Fitting a nanobody to an acidic patch on a lipocalin-like protein

A site that mixes exposed carboxylates with small nonpolar residues poses an awkward problem. Acidic groups give up water reluctantly and need polar partners in return, while alanine, glycine and proline offer only shallow surfaces for a binder to cover. A lipocalin-like domain-containing protein from Ignavibacteria presented such a site to a 114-residue nanobody. Every structure described here, like every gain, loss or tie in binding, was computed rather than measured.

Target sequence: MKRNKFLIVLLILATILAGCSKDDNPTSSSGDELVGTWVLTKIILISLGNTELNPAQVGFSGTIIMKSDRTFSATFTDADGPSTDSGTWSAANGKLTLKSSSGDTQVWPYGLSGNKLTIETNLEIPNLGNIPVRLEFTKQ

Starting nanobody: DVQLQESGGGLVQAGGSLRLSCAASGSVSSFSSMGWWRQAPGKEREFVARIKNSGDILLADSVKGRFTISIDSAENTLALQMNRLKPEDTAVYYCFARSTRVYWGQGTQVTVSS

Residues are numbered sequentially along each chain, not by an antibody convention. In the starting model, binder S33, R50 and R98 converged on target D80, while binder W37 lay against target G59, T77 and A79. Each design was compared with its parent, the best sequence up to that point.

The first design was S33->K, in CDR1, where the serine had donated a hydrogen bond to target D80. Its predicted grip on the target was looser than the parent's, and no reliable bound structure emerged. Although lysine complements aspartate in charge, it may have been too long for a spot already flanked by arginines.

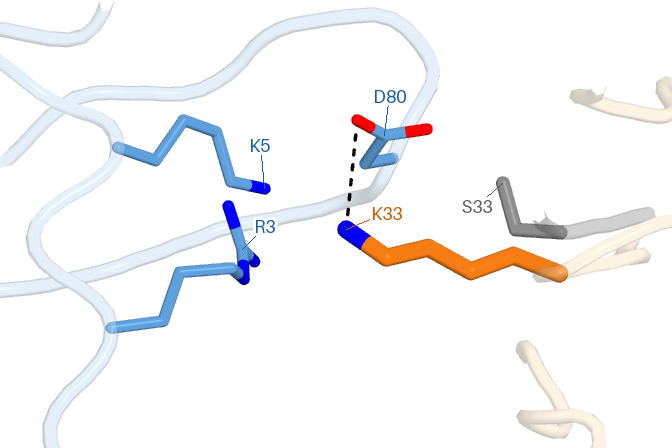
S33->K near target R3, K5 and D80, with the old side chain in gray, the new one in orange and target residues in blue. Each close-up shows one of several predicted models, with close polar atoms joined by dashes; the text goes by what most predictions agree on, which may be fewer bonds.

The next design combined S33->F + R50->I + R101->A. Binder S33 and R50 had hydrogen-bonded to target D80, the latter through the target's backbone, and R101 to the backbone of target N127. Together the substitutions pushed predicted binding downward, leaving the complex poorly defined. Three polar side chains had become nonpolar, plausibly depriving D80 of partners, but their effects could not be separated.

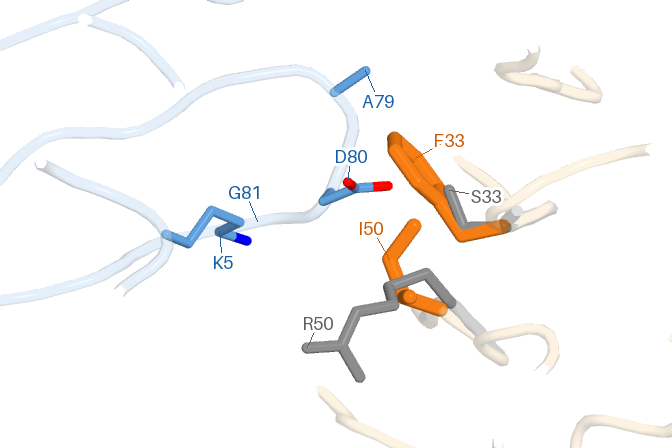
S33->F and R50->I laid onto the parent's pose, near target K5, A79, D80 and G81.

L58->G removed a CDR2 side chain that had rested on target P82. Predicted affinity went down, and the binding mode became uncertain. Glycine probably left the proline ring uncovered and may also have loosened the binder's backbone. The starting sequence remained the parent.

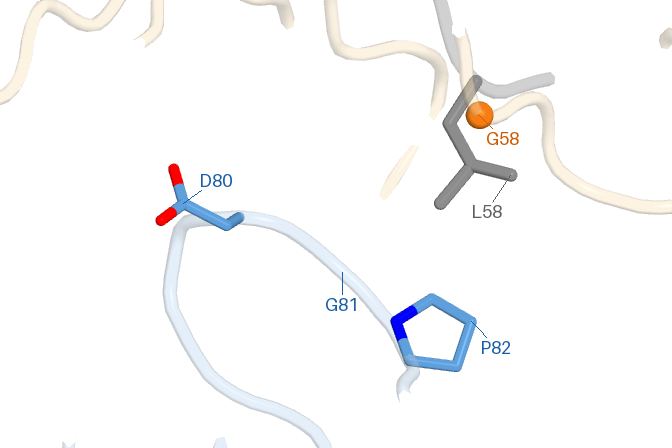
L58->G beside target D80, G81 and P82.

In R50->K + R98->K + V102->F, all three positions bordered the acidic patch. Binder R50 had bonded to the backbone of target D80, R98 had formed salt bridges with D78 and D80, and V102 had touched A79 and made a backbone hydrogen bond to E124. Binding was computed to be greatly improved, and this design became the parent.

The nanobody shifted on the target. K50 kept the backbone bond and added a salt bridge to D80, K98 paired with D80 but not D78, and F102 spread across A79, D80 and E124. Binder W37 gained target F60, and binder R45 gained V58 and P126. Meanwhile binder F47 drew back from D80, F96 eased off A79, and R101 lost its bond to N127. The lysines may have fitted around one carboxylate better than bulkier arginines while the phenyl ring covered the adjoining surface, though no substitution could be credited alone.

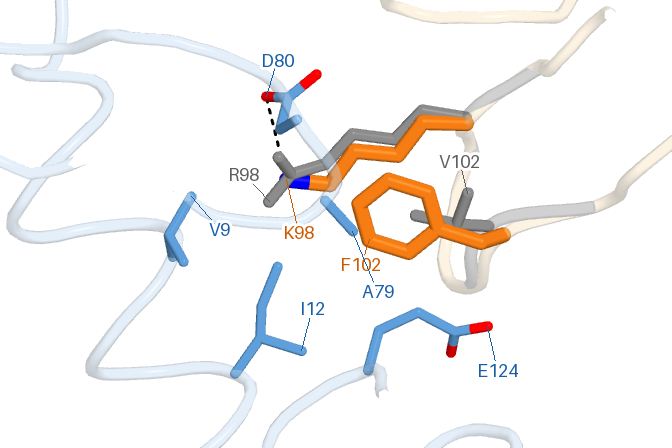
V102->F and R98->K near target A79, D80 and E124, with the old binder laid onto the new pose.

K52->G changed a CDR2 residue that had no persistent contact with the target. The model favored binding by this variant, and the substitution was carried forward. The glycine made no lasting contact either, so contacts did not explain the gain. Removing a positive charge in the vicinity of target K5, or freeing the CDR2 backbone, might have helped.

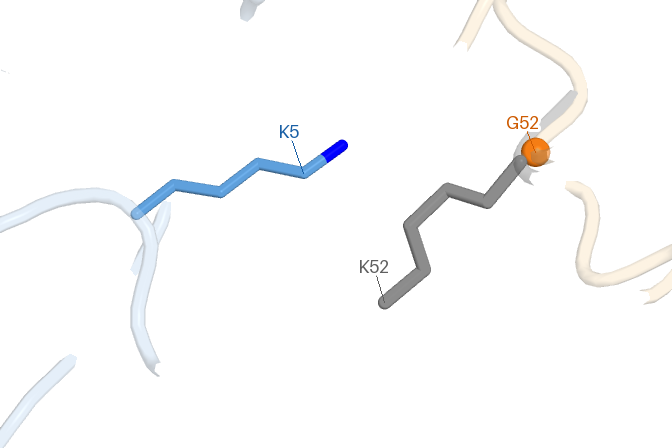
K52->G, with target K5.

F96->L altered a CDR3 residue that only grazed target A79 and D80. The variant's modelled grip was much looser. Leucine still brushed A79, but binder R45 lost target V58 and P126, and binder W104 lost A79. The ring had apparently supported neighboring side chains, a role that its slight direct contact concealed.

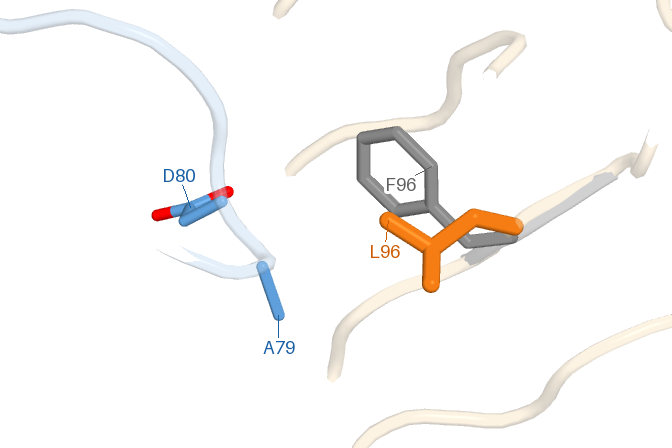
F96->L beside target A79 and D80.

F102->N replaced the ring lying across target A79, D80 and E124. This drove predicted binding sharply downward, and the nanobody could no longer be placed reliably. As a lone substitution, it showed that position 102 mattered in this parent, probably because a small polar amide could not cover the same surface.

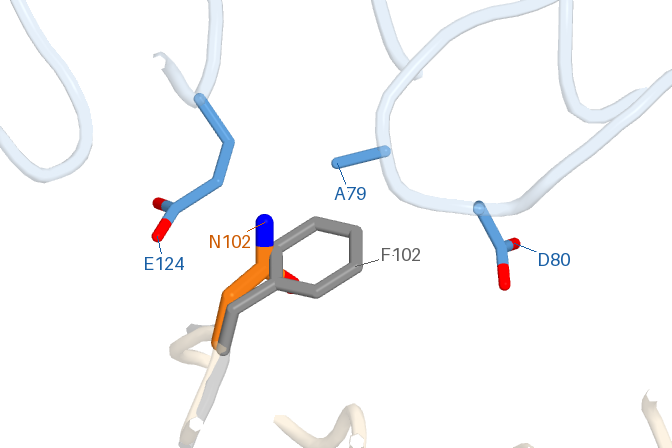
F102->N laid onto the parent's pose, near target A79, D80 and E124.

Next came N53->W + L58->V + F102->Y. Binder N53 had lightly touched target K2, L58 had covered P82, and F102 had spanned A79, D80 and E124. Predicted affinity fell steeply, with no trustworthy structure to inspect. Tyrosine preserved the ring, but its hydroxyl or the bulky tryptophan at 53 might have been hard to accommodate.

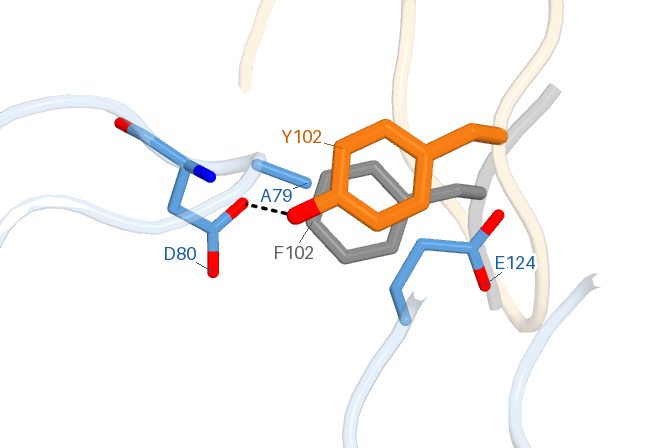
F102->Y beside target A79, D80 and E124.

N53->F + K98->Q + F102->N changed the slight contact with target K2, a salt bridge to D80 and the ring over A79. Binding was calculated to be much weaker than the parent's, and the docking was unresolved. Glutamine could not supply the lysine's charge, but F102->N had been costly by itself, so little could be learned about the other two substitutions.

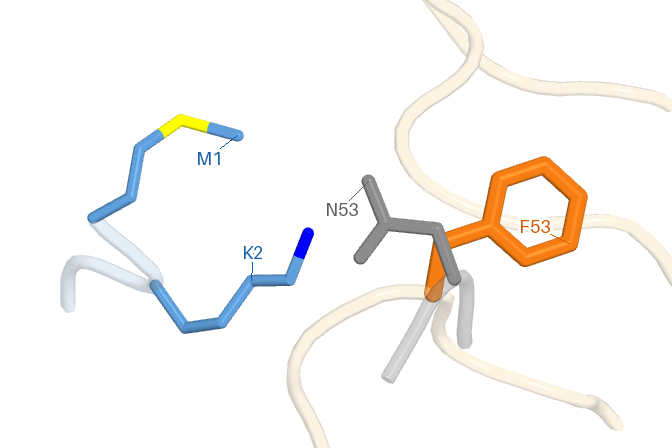
N53->F laid onto the parent's pose, near target M1 and K2.

F102->S again changed only the residue covering target A79, D80 and E124. Interaction with the target was predicted to be strongly disfavored, and no dependable complex was obtained. Serine, like asparagine, suggested that hydrogen-bonding capacity was a poor exchange for a broad nonpolar face here.

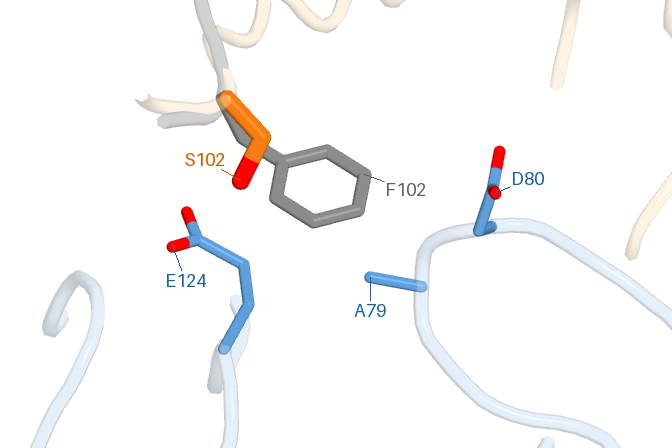
F102->S laid onto the parent's pose, near target A79, D80 and E124.

L58->S + F96->R + F102->V replaced the leucine on target P82 and both phenylalanines near A79 and D80. The expected grip was far looser, and the binder's position was unclear. Any attraction between the new arginine and the acidic patch presumably failed to repay the loss of so much nonpolar surface.

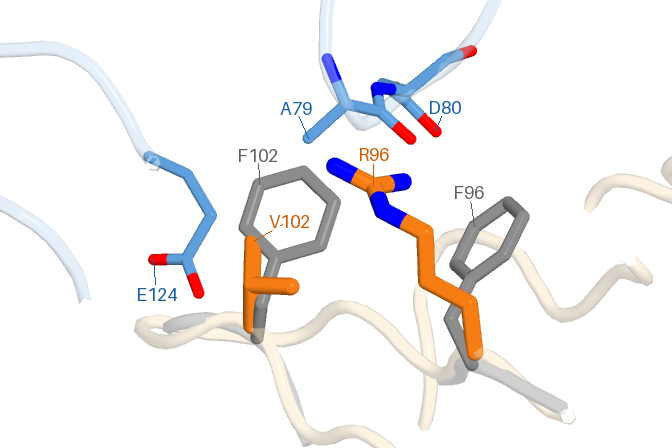
F96->R and F102->V laid onto the parent's pose, near target A79, D80 and E124.

S32->G + F96->P + F102->H paired a change at a CDR1 serine, which had no steady target contact, with changes at the same two rings beside target A79 and D80. The combination sent predicted binding far downward and gave no settled arrangement. Proline may have distorted the strand entering CDR3, and histidine is smaller and more polar than phenylalanine; either could have contributed.

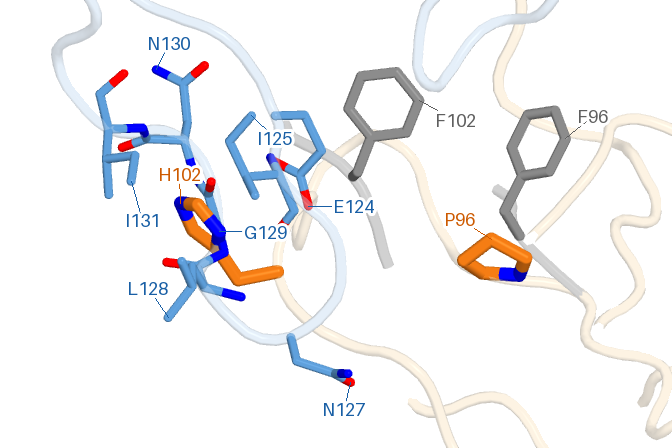
F102->H and F96->P laid onto the parent's pose, with target E124, I125 and N127 to I131.

L58->V, made alone, shortened the side chain resting on target P82. Predicted affinity stayed about the same, and the parent was retained. Valine still reached P82, and binder F96 made fuller contact with target D80. Set beside the glycine result in the starting nanobody, this suggested that a modest aliphatic group sufficed. It also made valine an unlikely sole cause of the loss in N53->W + L58->V + F102->Y.

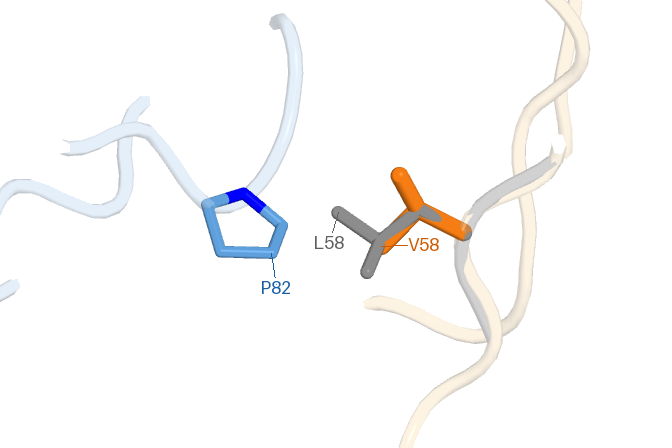
L58->V beside target P82, with the old binder laid onto the new pose.

K50->R + N53->S + F102->V restored two starting residues and altered the light contact with target K2. K50 had been bonded to target D80, despite lying near the like charge of target K5, and F102 had covered A79, D80 and E124. Binding was judged by the model to be greatly weakened, with no clear placement. Losing the ring could have accounted for this, so the cost of arginine at 50 remained unknown.

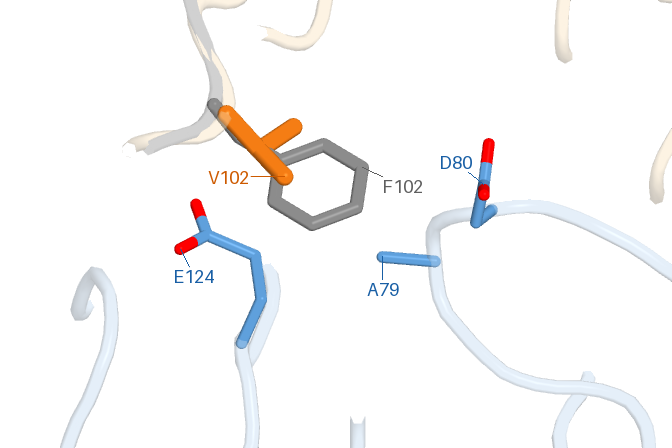
F102->V laid onto the parent's pose, near target A79, D80 and E124.

S32->M + L58->F + F102->L changed the noncontacting serine, the leucine on target P82 and the ring over A79, D80 and E124. Association was computed to be heavily disfavored, and the complex was ill defined. Leucine kept position 102 nonpolar but lacked a flat face, and the larger residues at 32 and 58 might also have caused crowding.

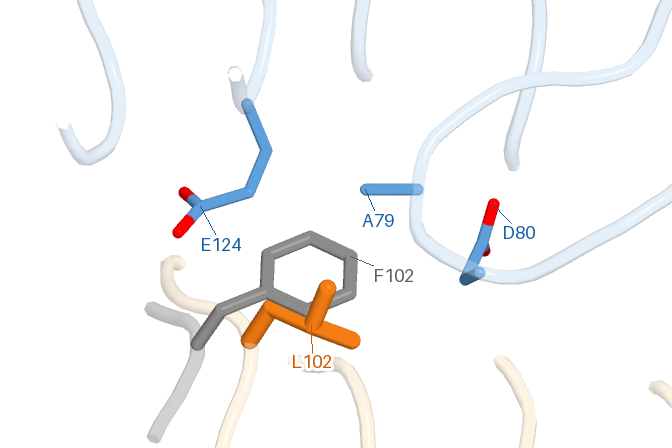
F102->L beside target A79, D80 and E124.

S33->M + N53->S + K98->R altered the hydrogen bond from S33 and the salt bridge from K98, both to target D80, along with the faint contact to K2. The predicted grip was much looser, and no reliable structure resulted, even though F102 was intact. Methionine removed a hydroxyl and arginine enlarged the charged group, so a disturbed fit around D80 was a reasonable but untested explanation.

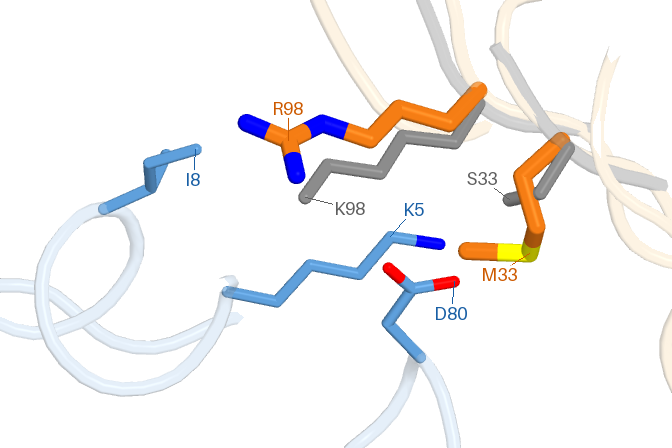
K98->R and S33->M laid onto the parent's pose, near target K5, I8 and D80.

The best design overall therefore carried R50->K + K52->G + R98->K + V102->F. It was predicted to bind far better than the starting nanobody, with a confidently modelled interface.

Final nanobody: DVQLQESGGGLVQAGGSLRLSCAASGSVSSFSSMGWWRQAPGKEREFVAKIGNSGDILLADSVKGRFTISIDSAENTLALQMNRLKPEDTAVYYCFAKSTRFYWGQGTQVTVSS

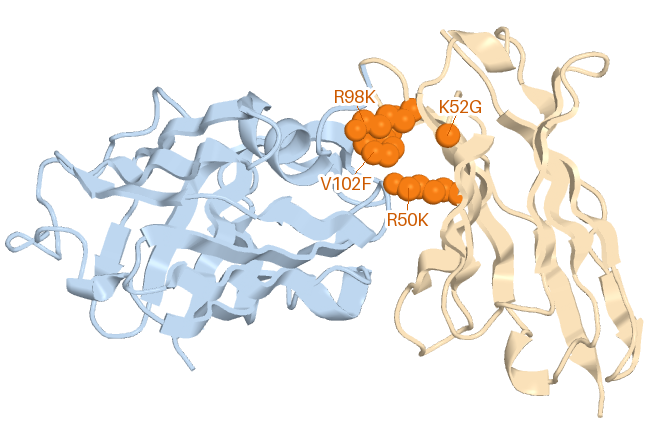
The whole final complex, with the target in pale blue, the binder in pale orange and side chains that differ from the start as orange spheres.

For this target, the predictions favored a binder that surrounded D80 with a small hydrogen-bond donor at 33 and lysines at 50 and 98, although the lysines were never tested singly. They favored phenylalanine at 102 across target A79, D80 and E124, another phenylalanine supporting the interface at 96, leucine or valine at 58 against target P82, and glycine over lysine at 52. Binder W37, E44, R45, F47 and W104 supplied the surrounding framework contacts and were never varied. The changes to avoid, by these predictions, were long or bulky residues at 33, removal of the side chain at 58, and replacement of either CDR3 phenylalanine, most clearly by leucine at 96 or a small polar residue at 102.